# Side-chain changes in a minibinder against a bacterial DUF1343 protein

The target was a bacterial DUF1343 domain-containing protein. Its binding site combined a largely hydrophobic surface, formed by several helices, with loops carrying both nonpolar and charged side chains.

Target sequence: MKNWERSMDYSQTGLSWVQPSPNMPTLDTAWVYPGMCLIEGTNISEGRGTTKPFEIIGTPYIDPDELAHVLNNLGLQGTTFRPLTFIPTFQKWCGQNCGGVQIHVTDRKQFKPFLTGIAVIREIAHMYPESFKWRNPPYEFETIKMPIDILTGDSSISHMINNYAPLEIIESSWQKDLDSFQKLRKQFLIYK

The binder was a 64-residue, three-helix miniprotein. Its first helix supplied most of the interface, while its third helix and C-terminus reached a neighbouring patch.

Starting binder sequence: GHSFRILLLLYQEYFDEVMKEFQEAVKKNKLNEKEREKLFKKIMKKYFGDDDDAINLFVYLFFR

Predicted starting complex, target first:
């Protein structure tokens, strides 16, 4: 397998970033997306309607300094969170002043996007239990399943978040499936 | 199902390869947005294989 470092290898291609869609404006957006897309399963703005979708998140009910402090003390590797405020121009909380954070990836090798997105939701749900809500169906083409369960592929993830399960426990819950898929992926790539 | 979560977990492992291939092709061919989506789906299938439902959902959400 190639040992790629995102910023070094990509910049050496001579390629600028052509956005795949309007809500994928930068390389950094695409890098955080696999975790920050989970925010779409909640009442938290994922930053659509701003210049930094998926890189900034928030709500009117969040204290930005308190959230940034809590997140930066979780021991999440390869990332830092900066407090900010913003006003989305469309979708969730449109026209309202939101407090939240901007996520910065400081080490791509150590950064775990999916676990980080779970951690962000877990902390917000714990800190603001009277205001935080899971998004209800419908979502896309689904009319019954909760959007968070579609996005995580597992109804147990939202239950573990609601119960403030340790991040280590949540991460271990998918390890068997991940190991099985990685074994199959390696065999497939070898035969190409 | 489980496959979408797995795709999200493994995304960063293949990120540079997927994005390099996508960006090179988009720049050569002046693709419109729908054509870029079809191209990205083809590239994702190359690296993530066998689960059309998970790849379709990922590509749909990524391009939305």
């Amino acid at each position: 397998m190639k040992n790629w470092e995102r910023s070094m290898d990509y910049s050496q291609t001579g390629l600028s970033w052509v956005q795949p869609s309007p809500n994928m404006p930068t390389l950094d957006t695409a890098w955080v997306y696999p975790g920050m897309c989970l925010i779409e399963g909640t009442n938290i703005s994922e930053g659509r309607g701003t210049t930094k979708p998926f890189e900034i998140i928030g709500t009117p009910y969040i204290d930005p300094d308190e959230l940034a402090h809590v997140l930066n003390n979780l021991g999440l590797q390869g990332t830092t969170f900066r407090p900010l405020t913003f006003i989305p121009t469309f979708q969730k909380w449109c026209g309202q002043n939101c407090g939240g954070v901007q996520i910065h990836v400081t080490d791509r090798k150590q950064f775990k996007p999916f676990l980080t997105g779970i951690a962000v939701i877990r902390e917000i749900a714990h800190m603001y239990p009277e205001s935080f809500k899971w998004r209800n169906p419908p979502y896309e083409f689904e009319t019954i399943k909760m959007p968070i369960d579609i996005l995580t592929g597992d109804s147990s993830i939202s239950h573990m978040i609601n119960n403030y399960a340790p991040l280590e426990i949540i991460e271990s819950s998918w390890q068997k499936d991940l190991d099985s898929f990685q074994k199959l992926r390696k065999q497939f790539l070898i035969y190409k | 199902g489980h496959s979408f979560r797995i795709l999200l977990l493994l995304y960063q492992e293949y990120f540079d390869e997927v994005m390099k291939e996508f960006q090179e092709a988009v720049k050569k061919n002046k693709l419109n947005e729908k054509e870029r989506e079809k191209l990205f789906k083809k590239i994702m299938k190359k690296y993530f294989g066998d689960d059309d439902d998970a790849i379709n959902l990922f590509v749909y959400l990524f391009f939305r």

Nothing was measured in a lab: the structures and the effect of every change were computed predictions. Each candidate was made from the best design so far and compared with it.

## The far end of helix 1

The first candidate changed binder Lys27 to His, which was expected to enhance affinity. Lysine had lain against target Ser16 and Val18, hydrogen bonding to both the side chain and backbone of Ser16. Histidine kept the backbone bond and rested against target Leu15. A compact ring may have suited this loop by offering a hydrogen bond and a flat surface with less flexibility than lysine. His27 was carried forward.

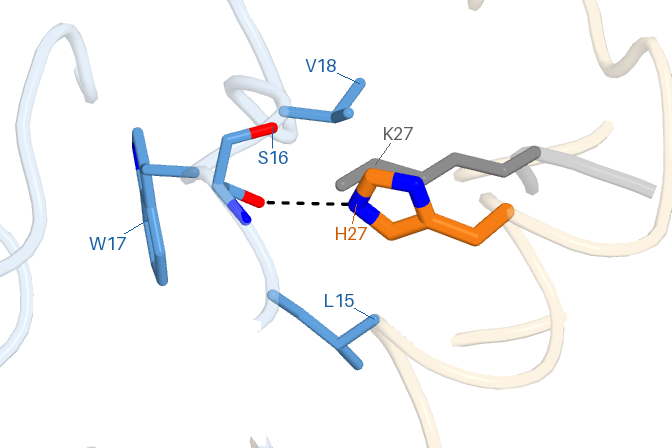
Binder Lys27 to His, with the old side chain in gray, the new one in orange, and target Leu15, Ser16, Trp17 and Val18 in blue. These views use one predicted model apiece and draw its polar contacts as dashes; only those that persist from model to model count as bonds in the text.

Changing binder Phe22 to Trp made predicted binding stronger. Phenylalanine had contacted target Pro20, and the larger indole reached Val18 as well. Aromatic rings sit well against proline, and covering more of this nonpolar stretch of loop was a plausible source of the gain. Trp22 joined His27 in the best design so far.

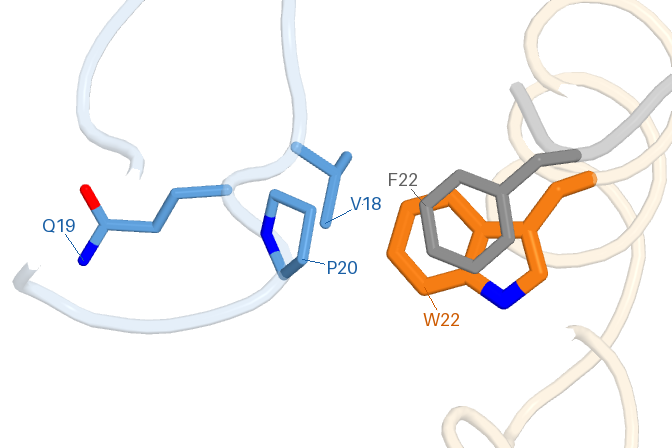
Binder Phe22 to Trp beside target Val18, Gln19 and Pro20.

## The target's Pro20 loop and the binder's C-terminus

The next candidate combined binder Trp22 to His with Arg64 to Gln, and was predicted to be severely damaging. His22 still met target Pro20 but no longer reached Val18. Arg64 had formed salt bridges with target Glu40 and Glu140, along with backbone hydrogen bonds to Asn23 and Arg48. Neutral glutamine retained only the bond to Asn23.

Losing the charge pairing probably mattered, but the smaller ring at position 22 could also have contributed, and the two effects could not be separated. Neither change was kept.

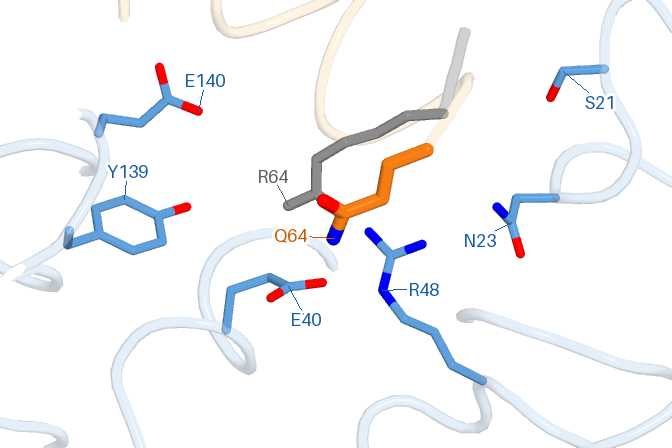
Binder Arg64 to Gln among target Asn23, Glu40, Arg48 and Glu140.

In helix 2, binder Arg36 to Met left predicted binding about the same. Arginine had only grazed target Val18, whereas methionine settled against it. Meanwhile, binder Trp22 lost its contact with target Val18 and picked up Trp17, so the change may have redistributed the packing without adding much. Arg36 stayed.

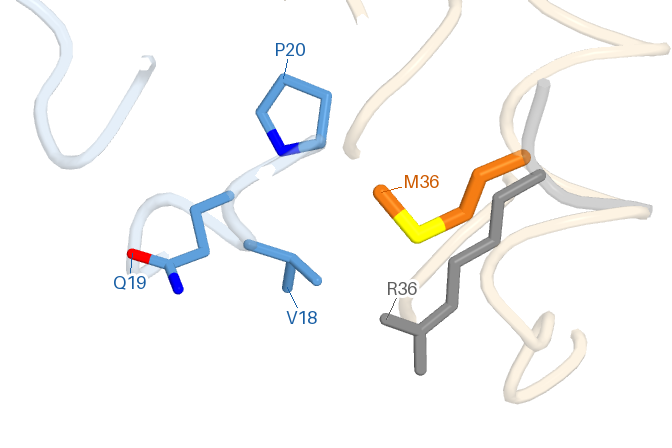
Binder Arg36 to Met near target Val18, Gln19 and Pro20.

Binder Arg64 to Lys was predicted to be tolerated, with no clear gain or loss. Lysine preserved the salt bridges to target Glu40 and Glu140 and, like arginine, sat close to the positive charge of target Arg48. The backbone hydrogen bond to Arg48 remained, while the one to target Asn23 gave way to one with Ser21. Set beside the glutamine candidate, this suggested that a positive charge mattered more here than arginine's particular shape. The best design so far kept Arg64.

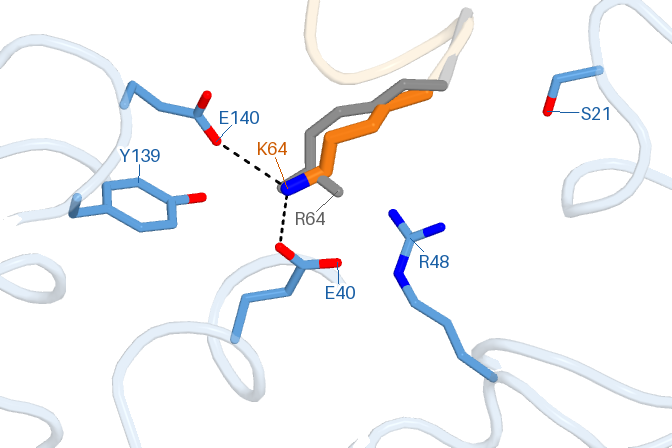
Binder Arg64 to Lys with target Ser21, Glu40, Arg48 and Glu140.

One residue earlier, binder Phe63 to Arg was expected to reduce affinity sharply. The phenyl ring had rested on target Pro20, but arginine gave up that contact and only brushed Ser21 and Asn23. Farther away, binder Gln12 lost its contact with target Pro113 and its hydrogen bond to the Phe111 backbone. The likely problem was that a flexible, charged side chain with no acidic partner made a poor substitute for a ring against proline. Phe63 was retained.

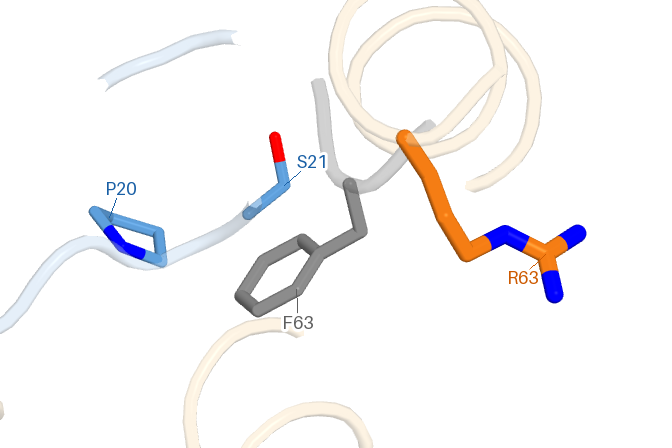
Binder Phe63 to Arg next to target Pro20 and Ser21.

## Helix 1 and the target's helical surface

Predicted binding was weaker when binder Asp16 to Tyr was paired with Tyr47 to Thr. Asp16 had touched target Asp9 and Tyr10 and formed a salt bridge with Arg108. Tyrosine removed the like-charge pairing with Asp9 and still touched Tyr10, but it lost the salt bridge. At position 47, threonine kept the backbone hydrogen bond to target Arg185. The missing salt bridge was a reasonable suspect, although a cost from shrinking Tyr47 could not be excluded. Both changes were dropped.

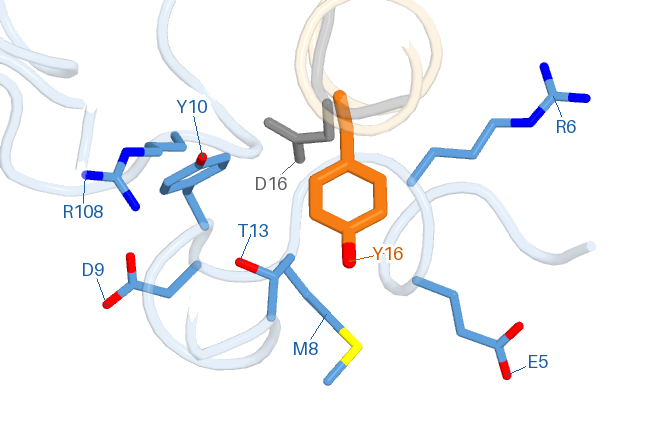
Binder Asp16 to Tyr near target Met8, Asp9, Tyr10 and Arg108.

With binder Phe15 to Tyr, predicted binding became much weaker. Phenylalanine had sat among target Trp17, Leu27, Ala30 and Trp31, and tyrosine kept all of these except Trp17. Binder Met19 also lost contact with target Tyr10. Such modest differences did not readily explain so large a drop. One possibility was that the rigid ring held its new hydroxyl where there was little room or no hydrogen-bond partner. The change was not kept.

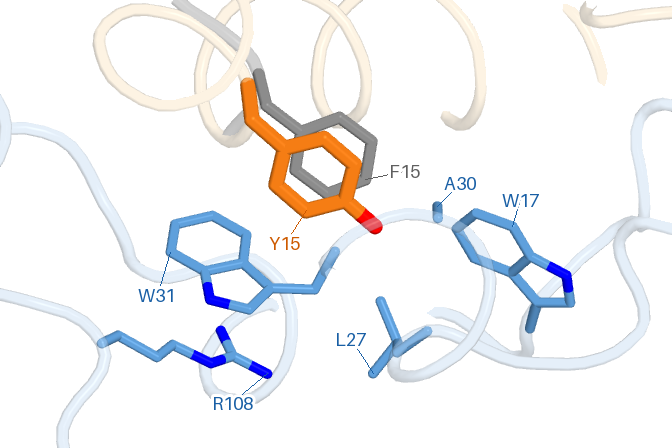
Binder Phe15 to Tyr among target Trp17, Leu27, Ala30 and Trp31.

A candidate carrying binder Phe4 to Tyr and Phe15 to Gln was predicted to be advantageous. Tyr4 lay against target Leu151, just as phenylalanine had. Gln15 gave up the aromatic packing and made only glancing contact with target Ala30, Trp31, Pro34 and Arg108.

Contacts shifted along the helix. Binder Arg5 gained target Ile157, binder Leu9 gained target Leu178, and binder Gln12 gained target Pro34, while the losses included the salt bridge from Arg5 to target Asp177. A slimmer residue at position 15 may have let the helix settle differently, but neither change was tested alone, so the credit belonged to the pair. Both were carried forward.

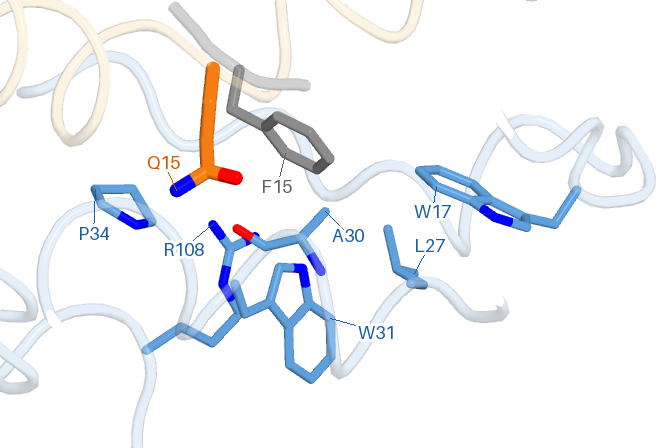
Binder Phe15 to Gln with target Trp17, Leu27, Ala30, Trp31, Pro34 and Arg108.

Together, binder Leu8 to Tyr and Phe48 to Asp were expected to reduce affinity greatly. Tyr8 met the same target residues as leucine, Cys37 and Phe114, and position 48 stayed at the fringe of the interface near target Arg185. However, binder Tyr4 moved from target Leu151 to Gly153, and binder Arg5 lost both its packing and its hydrogen bond with target Thr152.

The bulkier tyrosine may have displaced the start of helix 1. Alternatively, replacing Phe48 with a charged residue may have disturbed the binder's own packing. The pair was discarded.

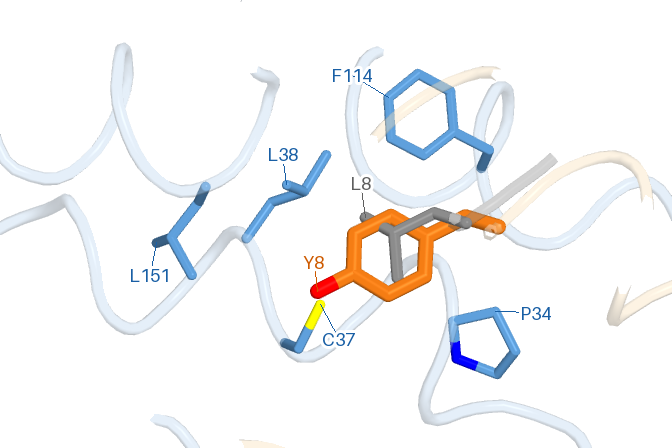
Binder Leu8 to Tyr beside target Pro34, Cys37, Leu38, Phe114 and Leu151.

Binder Gln15 to Met was predicted to be damaging. Methionine made fuller contact with target Ala30 and Trp31 than glutamine had, and binder Glu13 gained a hydrogen bond to target Gln182, so the contacts did not explain the loss. The comparison did show that glutamine was favored over methionine in this background, and that extra nonpolar contact here was no guarantee of stronger predicted binding. Gln15 stayed.

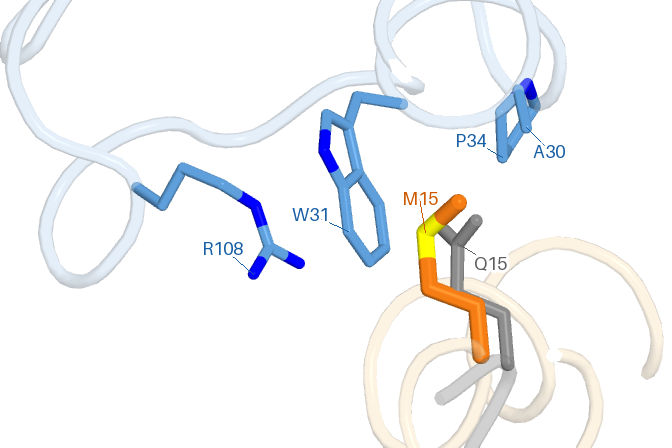
Binder Gln15 to Met near target Ala30, Trp31, Pro34 and Arg108.

## Along the target's N-terminal segment

Changing binder Gln23 to Gly made little difference to predicted binding. Glutamine had contacted target Tyr10, Trp17 and Val18, with hydrogen bonds to Tyr10 and the Val18 backbone. Glycine scarcely reached the target. New contacts elsewhere, including binder His27 with target Ser16 and binder Arg36 with target Val18, may have compensated. Hydrogen bonds can also contribute little when they merely replace bonds to water. Gln23 was retained.

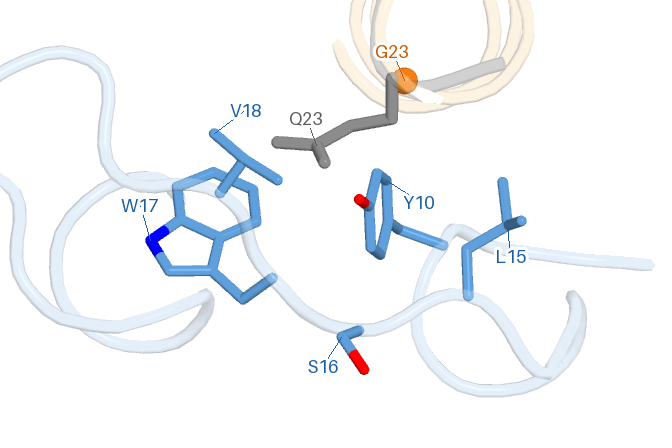
Binder Gln23 to Gly alongside target Tyr10, Leu15, Trp17 and Val18.

Binder Lys20 to Thr was expected to leave affinity essentially unchanged. The long lysine side chain had lain against target Met8 and Thr13, while threonine made no consistent contact with the target. Those lysine contacts therefore appeared to contribute little. The change was not adopted.

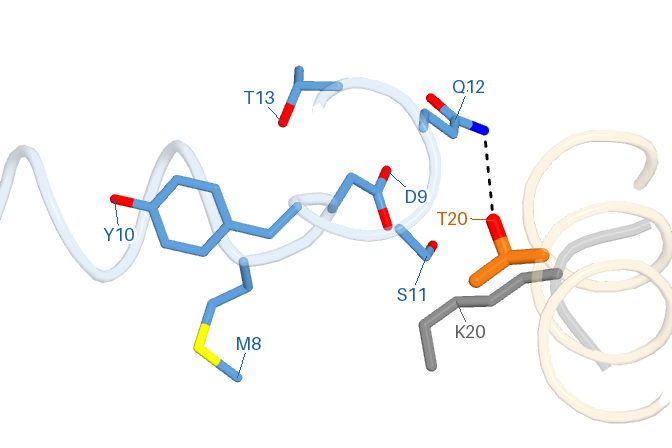
Binder Lys20 to Thr near target Met8, Tyr10 and Thr13.

Lengthening an acidic side chain, binder Asp16 to Glu, was predicted to be tolerated without a clear benefit. Both residues formed a salt bridge with target Arg108, touched Met8 and sat near the like charge of Asp9. Glutamate added contact with target Tyr10 and hydrogen bonded to its backbone instead of that of Asp9. This fitted the idea that either acid could serve Arg108, which tyrosine had not done. Asp16 remained.

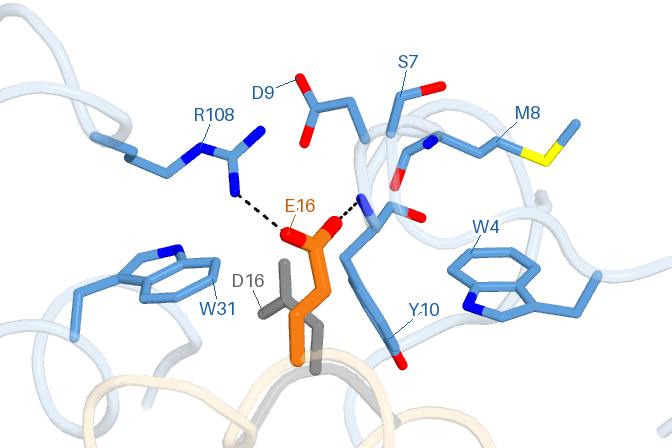
Binder Asp16 to Glu with target Met8, Asp9, Tyr10 and Arg108.

Predicted binding held about level when binder Glu13 to Ile was combined with Lys20 to Gly. Isoleucine removed a negative charge near target Glu5 and added contacts with Leu178 and Gln182. Gly20, like threonine before it, lost the contacts with target Met8 and Thr13. Both changes may have been neutral, or a gain from isoleucine may have been offset by glycine's poor helix-forming tendency. Neither was carried forward.

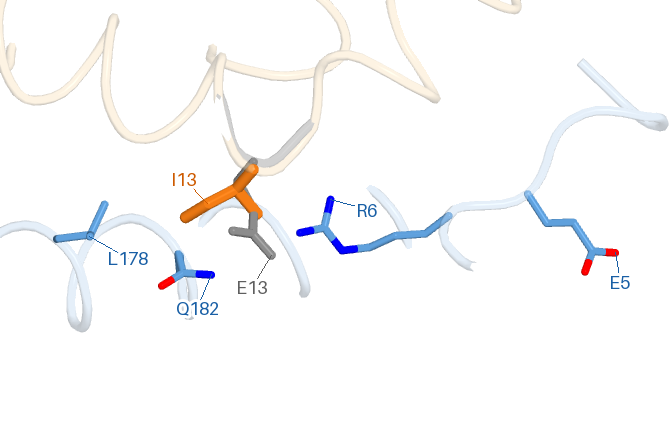
Binder Glu13 to Ile among target Glu5, Arg6, Leu178 and Gln182.

## The whole interface

The best design overall carried four binder changes: Phe4 to Tyr, Phe15 to Gln, Phe22 to Trp and Lys27 to His. Its predicted binding was much stronger than that of the starting design, and its interface was modelled with confidence.

Final binder sequence: GHSYRILLLLYQEYQDEVMKEWQEAVHKNKLNEKEREKLFKKIMKKYFGDDDDAINLFVYLFFR

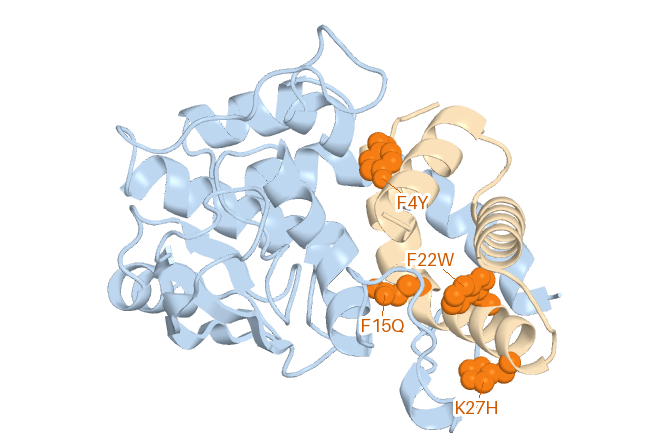
The final complex, with the target in pale blue, the binder in pale orange and the side chains that differ from the start as orange spheres.

The predictions favored a hydrophobic face on helix 1. Binder Tyr4, Ile6, Leu8, Leu9 and Leu10 covered target Cys37, Phe114, Leu151, Trp174, Leu178 and Phe181, while binder Arg5 paired with target Asp154. Most of these positions were never varied, so their importance was inferred from the structure. At binder position 15, glutamine alongside Tyr4 did best, and tyrosine and methionine were the residues to avoid.

Along the target loop from Leu15 to Pro20, the predictions favored rings on the binder: histidine at 27, tryptophan at 22 and phenylalanine at 63. They also pointed to matched charges, with arginine or lysine at binder position 64 for target Glu40 and Glu140, and aspartate or glutamate at binder position 16 for target Arg108. Binder positions 13, 20, 23 and 36 accepted the substitutions tried.

The predictions argued against arginine at binder position 63. With less certainty, because the changes came in pairs, they also argued against removing the charge at 16 or 64, enlarging Leu8, or replacing the large aromatic residues at 22, 47 and 48 with smaller polar ones.